# Designing a minibinder for a lipoyl-binding domain protein

The target is a lipoyl-binding domain-containing protein from Thermodesulfobacteriota. The site lies mainly along its N-terminal β-strands, with a second patch further down the chain.

Target sequence: MRKYELTLNGKSFRIELLDLGAEEATFDVNGREITVTIDRVAEVFSHTEDSRTIENRASRAPSPAPPQTRSAGASGASEPGRVTAPIPGSILSVYVKVGDTVAAGEPLLKMEAMKMENEINARIGGTVTAVNVQEGDSVSQGQELVLVSP

Starting 91-residue binder: GEVFEVLGATVRLDVRRDGDDVIATADIRLPSGTRATSREEVPASAYDRRPRFVLRLYAFDPVRDRFYMFDFERRGDRYVPRRAYEARINN

Predicted complex (target, then binder):
Amino acid sequence: MRKYELTLNGKSFRIELLDLGAEEATFDVNGREITVTIDRVAEVFSHTEDSRTIENRASRAPSPAPPQTRSAGASGASEPGRVTAPIPGSILSVYVKVGDTVAAGEPLLKMEAMKMENEINARIGGTVTAVNVQEGDSVSQGQELVLVSP
Amino acid sequence: GEVFEVLGATVRLDVRRDGDDVIATADIRLPSGTRATSREEVPASAYDRRPRFVLRLYAFDPVRDRFYMFDFERRGDRYVPRRAYEARINN
Repeated sequence: MRKYELTLNGKSFRIELLDLGAEEATFDVNGREITVTIDRVAEVFSHTEDSRTIENRASRAPSPAPPQTRSAGASGASEPGRVTAPIPGSILSVYVKVGDTVAAGEPLLKMEAMKMENEINARIGGTVTAVNVQEGDSVSQGQELVLVSP
Repeated sequence: GEVFEVLGATVRLDVRRDGDDVIATADIRLPSGTRATSREEVPASAYDRRPRFVLRLYAFDPVRDRFYMFDFERRGDRYVPRRAYEARINN
């Protein structure tokens, strides 16, 4: 289990991220739910060829967020926590197990497709609730590989 | 440990193994000059399986009333900053 702590003025706080949206996030801090309004987001990347200014901005108006569903059922194919194979291929490595906490954008597995190795990344952060493949499996387009619940 | 500047904060990140765990700690100087410490404890087996493990570190600046979240992505034995958030607490 991953454990997160923040210490301020000698006092420690246990923190768990519950939800992360475009303009708000929700945390459990020492058993109490706290909501924050996101003022700035910075994305930082390494560059080898060009210098670029890291974009900083205040919270922007959200694009429509996809509805969040918590039940497994006959849901649409575009659920952000449902990670599917974009094309047919073979699983080379699986990086996660059920119960792991992952961040948005984190690689979950590697597959070979079209003679190229491709990493399949989480679209949202959360807990891995299903891993439906293992190394060596052949997968079809649209096959569910991993399920992440926020 | 390695030092980064993100969102006006200076973050010194140290990562070490402690038995069956990997411990990430950060010494953070926030934009107000406030100093904070953050710690993440990760099972070593989970860390070792994931070549681009994302560490997450938190801070609060009581002078500016701002909460921070800093993500660092593992690249071999080093880290790169990935994303950071500055936020105001509502509750």

Every structure and effect described here is computed, not measured.

At the outset, binder strands 4 and 7 pair with target strands, while strands 5 and 6 supply hydrophobic side chains. Each mutant is made from, and compared with, the current lead, initially this starting design.

## The paired strands and their surroundings

Is E2D/Y85R predicted to bind more strongly, more weakly or the same? About the same. Binder position 2 makes no steady contact either way. The pose shifts, but R85 lies against target L20, I38 and V41 as the tyrosine did, perhaps using its long aliphatic stem.

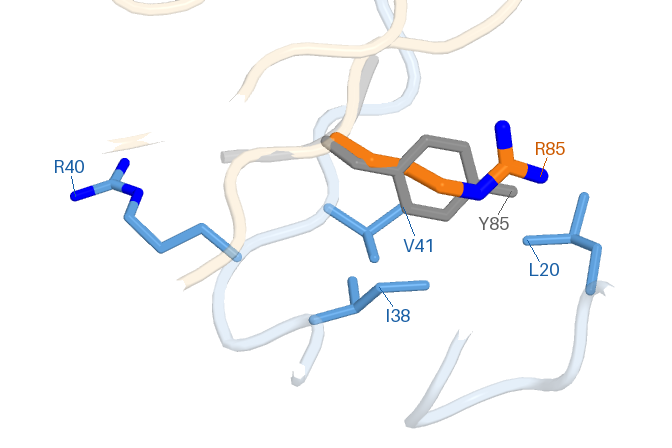
Y85R near target L20, I38, R40 and V41, with the old side chain gray, the new one orange and target residues blue. Only one of the repeated predictions is pictured each time, with dashes for its possible hydrogen bonds; the discussion ignores those that don't recur across predictions.

Does R35V improve predicted binding? No, it stays about level. The arginine in strand 4 has no steady partner, and valine only grazes target L8. In a shifted pose, binder F60 reaches target M114, while binder S38 loses its hydrogen bond to target E5.

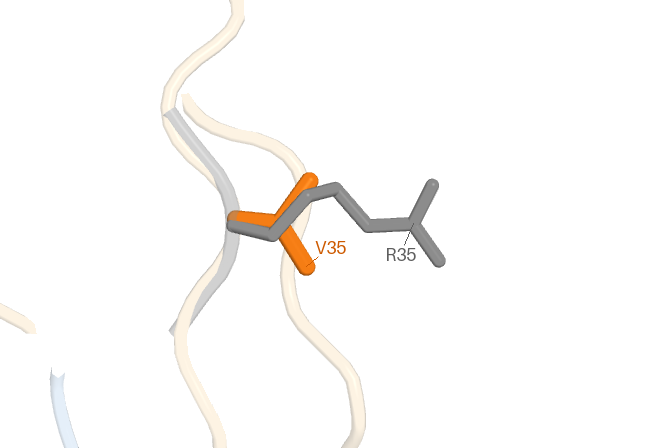
R35V, with no target residue near enough to draw.

What does R82H/N91Y do to the modelled strength of the complex? Nothing notable. Histidine keeps the backbone pairing with target V44 but loses arginine's hydrogen bonds to target A104 and G105, which therefore seem dispensable. At the binder's tip, tyrosine trades a hydrogen bond to target E33 for contact with target P88 as the pose moves.

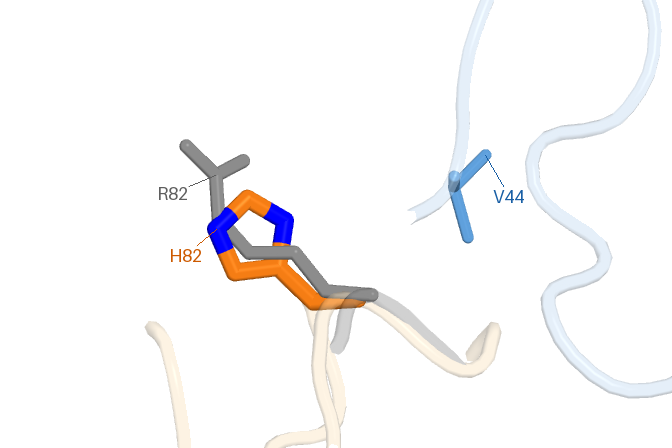
R82H beside target V44.

Is D65H a predicted improvement? No, it is neither better nor worse. Neither side chain at this strand 6 position steadily touches the target, though binder R50 loses a hydrogen bond to target T101.

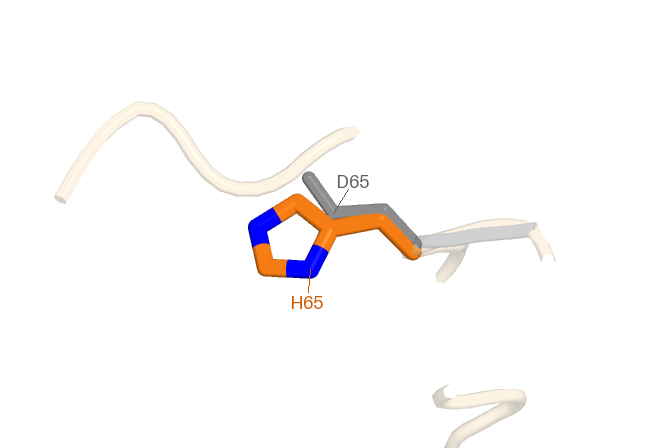
D65H, with no target residue in drawing range.

## The binder's C-terminal strand

Is R82S/I89T expected to hold the target as well as before? No, less well, and the complex cannot be placed reliably. In the current lead, R82 contacts target V44, A104 and G105, and I89 rests on target I34 and V36. Shorter, polar threonine may suit that greasy patch poorly, but serine could also be responsible.

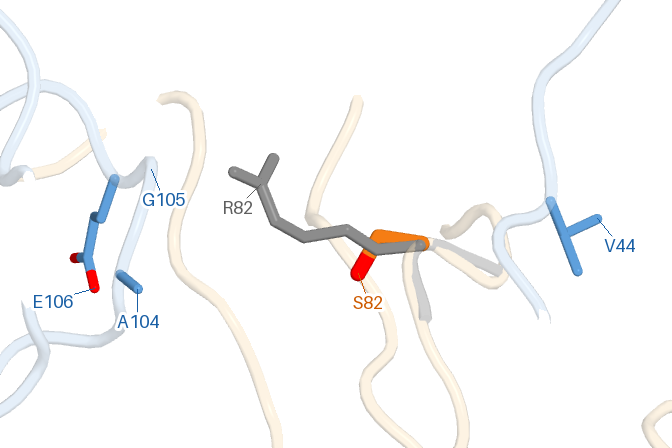
R82S overlaid on the earlier pose, near target V44, A104, G105 and E106.

Does E86A make the binder less sticky in the prediction? Yes, and its position becomes uncertain. Binder E86 pairs through its backbone with target D39 and R40, and forms a salt bridge with R40. Alanine could keep the backbone bonds, so the lost charge pair and side-chain packing are the likelier causes.

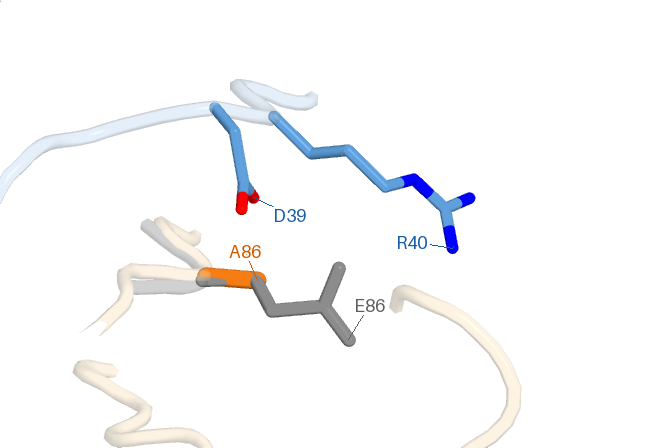
E86A near target D39 and R40.

## The rim and the interface loops

Is R35V/D65H a stronger, weaker or unchanged binder in the model? Much stronger, although each mutation was neutral alone. V35 still just brushes target L8, and H65 has no steady partner. Elsewhere, binder R56 and N91 gain hydrogen bonds to the backbones of target A104 and T35, while other contacts disappear. The contacts do not explain so large a gain. Both mutations enter the current lead.

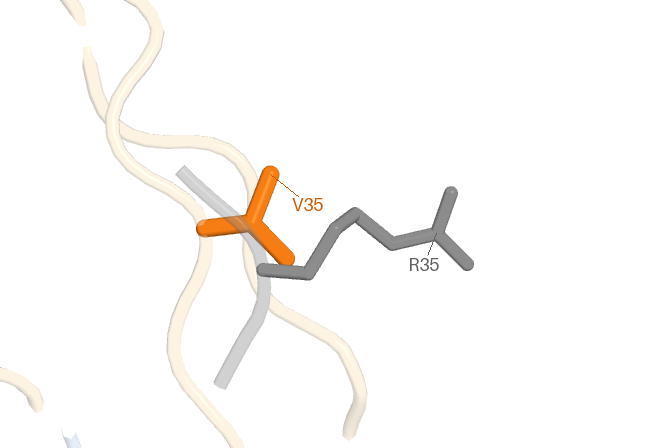
R35V in the double mutant, with no target residue close enough to show.

Does E41Q/R50D raise predicted binding? No, it falls sharply, leaving no trustworthy pose. In the current lead, binder E41 forms a salt bridge with target K3, and loop residue R50 forms them with target D100 and E106. Glutamine removes one attraction and aspartate probably turns the others into repulsion, but their shares cannot be separated.

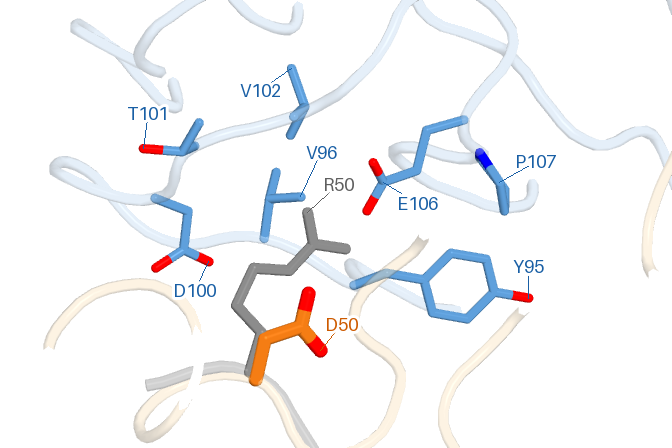
R50D overlaid on the earlier pose, near target Y95, D100, T101 and E106.

How does R50F/N90A affect the computed strength of the complex? It weakens it greatly, again without a reliable pose. Phenylalanine cannot replace R50's salt bridges, and alanine cannot reproduce binder N90's hydrogen bond to target T37. Both mutants that replace R50 fare badly, suggesting its charge matters, though each carries a second mutation.

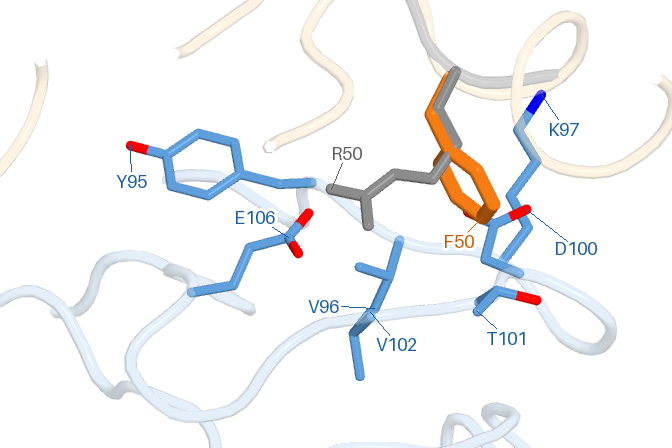
R50F overlaid on the earlier pose, near target Y95, D100, T101 and E106.

## The binder's sheet and its flanks

Does A59V/R83I represent a predicted improvement? Yes, and it becomes the current lead. Valine in strand 5 lightly touches target L6, as alanine did, while binder A36 gains packing on target L6 and L8, and binder Y58 on target L17. Isoleucine keeps arginine's contacts with target V41 and E43 but gives up the E43 salt bridge. This mutant alone cannot show which mutation helps.

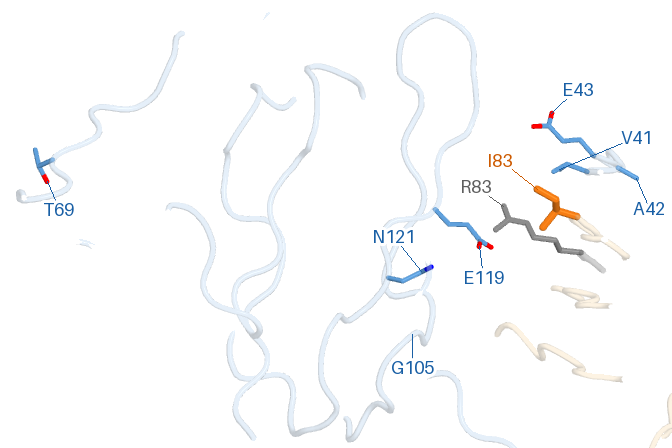
R83I near target V41, A42, E43 and E119.

Does R49K/V80L hold on as well in the model? Yes, about equally. Lysine in the binder's helix loses arginine's salt bridge to target D100, and position 80 moves from target S46 to F45. That bridge seems expendable, unless leucine compensates for it.

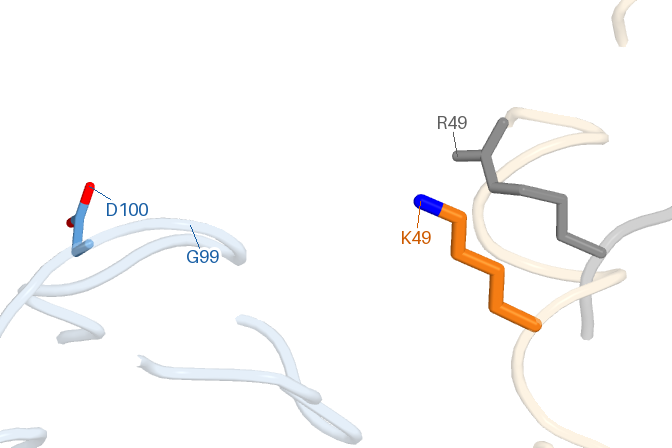
R49K near target G99 and D100.

Is P81Y/N91D predicted to be less sticky? No, about as sticky. Tyrosine keeps proline's contact with target V44 and adds packing and a hydrogen bond at target A42. Aspartate loses the terminal asparagine's hydrogen bonds to target R32, E33 and T35. The effects may cancel, or both may be small.

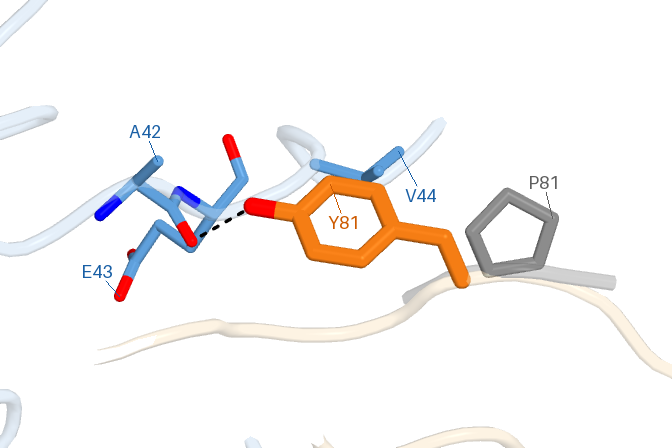
P81Y near target A42, E43 and V44.

Where does L55M fall in the prediction: stronger, weaker or unchanged? Essentially unchanged. Both hydrophobic side chains at this strand 5 position only skim target R2, so the interface probably has little to gain or lose.

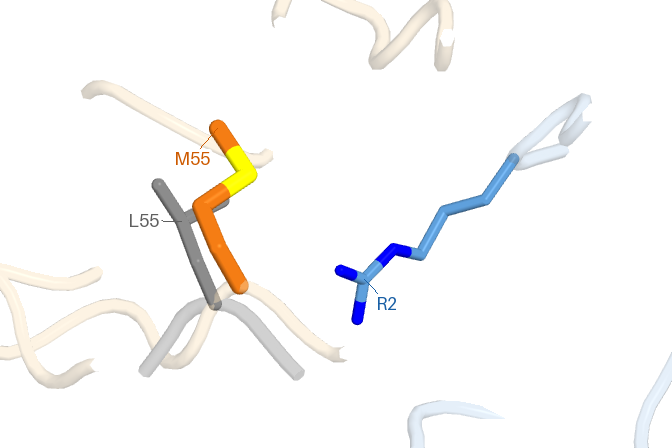
L55M beside target R2.

## The hydrophobic face and adjoining strands

Does F67R help predicted binding? No, it is far worse. The phenylalanine in strand 6 sits against target F27 and V36, whereas arginine keeps only V36. Losing the aromatic contact and putting a charge into a nonpolar patch probably both cost.

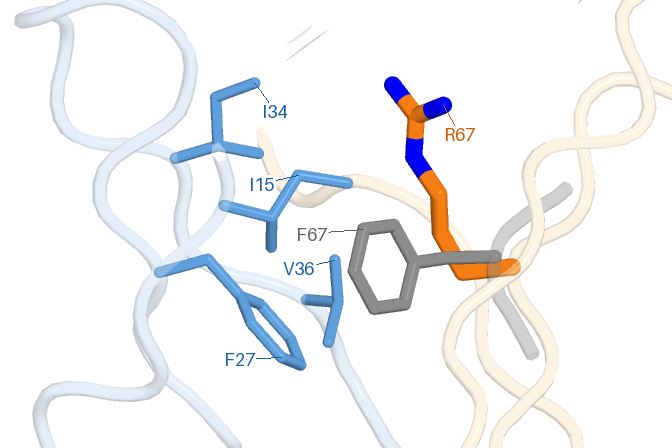
F67R near target I15, F27, I34 and V36.

What does A36V do to the modelled complex's strength? Little. Alanine in strand 4 already meets target L6 and L8, and valine meets the same pair. The extra bulk apparently fits without adding much.

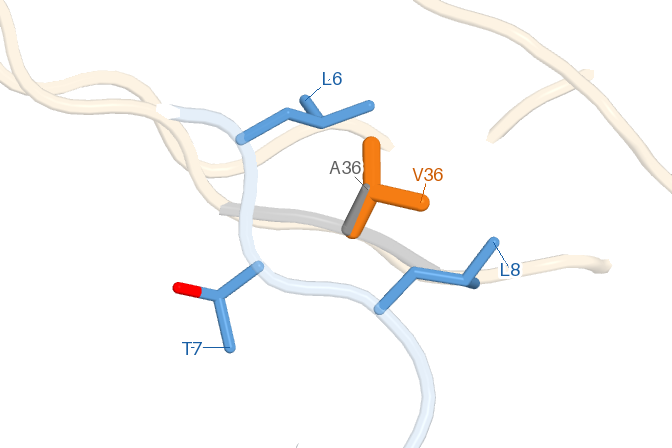
A36V near target L6, T7 and L8.

Is R66Q/A84E an improvement in computed binding? No, a regression. Glutamine loses binder R66's salt bridge to target D39. Glutamate keeps the backbone pairing with target A42, but neighboring binder I83 lets go of target V41 and E43. Both mutations make the binder more negative beside an acidic target strand, and either could be at fault.

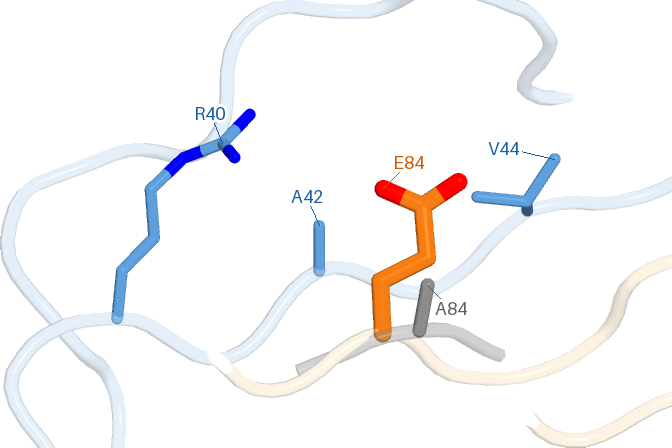
A84E near target R40, A42 and V44.

Is V42M/Y58F expected to keep its grip? No, it holds less well. Methionine in strand 4 only grazes target M1 and R2. Phenylalanine retains tyrosine's packing on target Y4, I15 and F27, but loses the L17 contact and a backbone hydrogen bond to Y4. Subtly poorer seating is plausible, though neither mutation is tested alone.

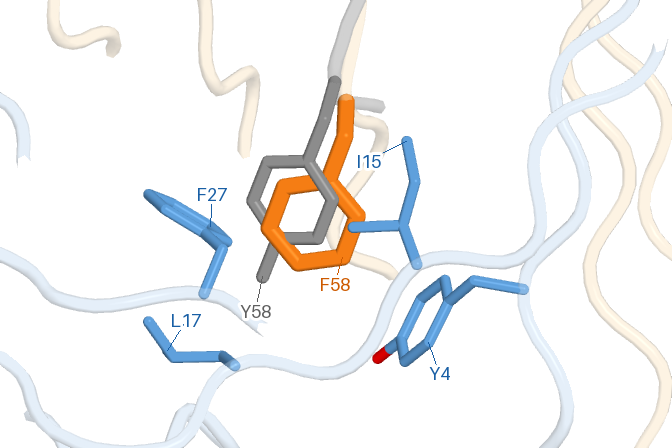
Y58F near target Y4, I15, L17 and F27.

Does I83R make the binder less sticky in the model? No, stickier, and it becomes the current lead. The restored arginine still lies against target V41 and E43 and forms salt bridges with target E43 and E119, which likely explains the gain. This mutant differs from the R35V/D65H design only by A59V, so valine evidently drove the earlier improvement despite R83I.

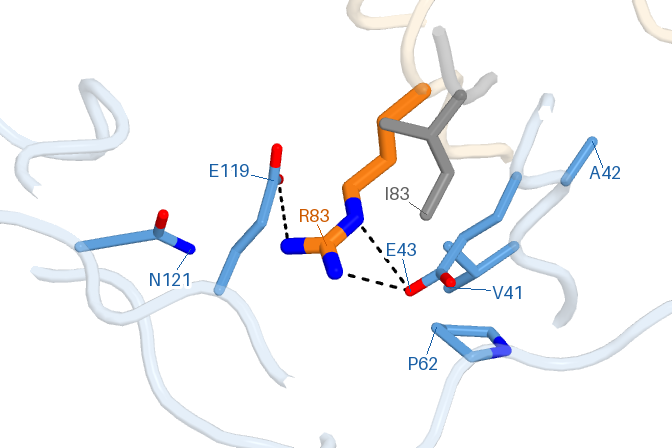
I83R near target V41, A42, E43 and E119.

## What this target wants

The best design carries R35V/A59V/D65H. It has a confidently modelled interface and is predicted to bind far better than the start.

Its sequence: GEVFEVLGATVRLDVRRDGDDVIATADIRLPSGTVATSREEVPASAYDRRPRFVLRLYVFDPVRHRFYMFDFERRGDRYVPRRAYEARINN

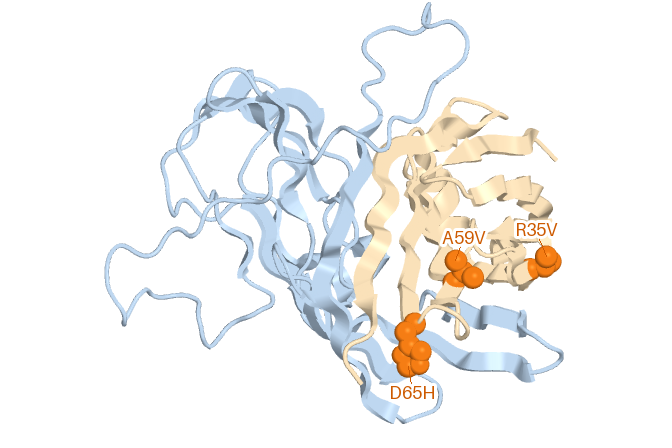
The final complex, with the target pale blue, the binder pale orange and side chains that differ from the start as orange spheres.

The predictions favor a binder that pairs backbones along two edges: strand 4 with target K3, E5 and T7, and strand 7 with the target stretch from T35 to V44. Between them, they favor hydrophobic cover, especially binder F67 against target I15, F27 and V36, and V59 by target L6, with Y58 and F60 alongside.

Around that core, they favor complementary charges: binder E86 for target R40, and binder R83 for target E43 and E119. Evidence from double mutants also supports, less firmly, binder R50 for target D100 and E106, and binder R66 for target D39. V35 and H65 help only together, for reasons the contacts leave unclear.

Binder positions 36, 55, 85 and 91 tolerate the replacements tried. The changes to avoid, by these predictions, are a charge at binder position 67, removal of the E86 side chain and, probably, added negative charge facing the target's acidic patches.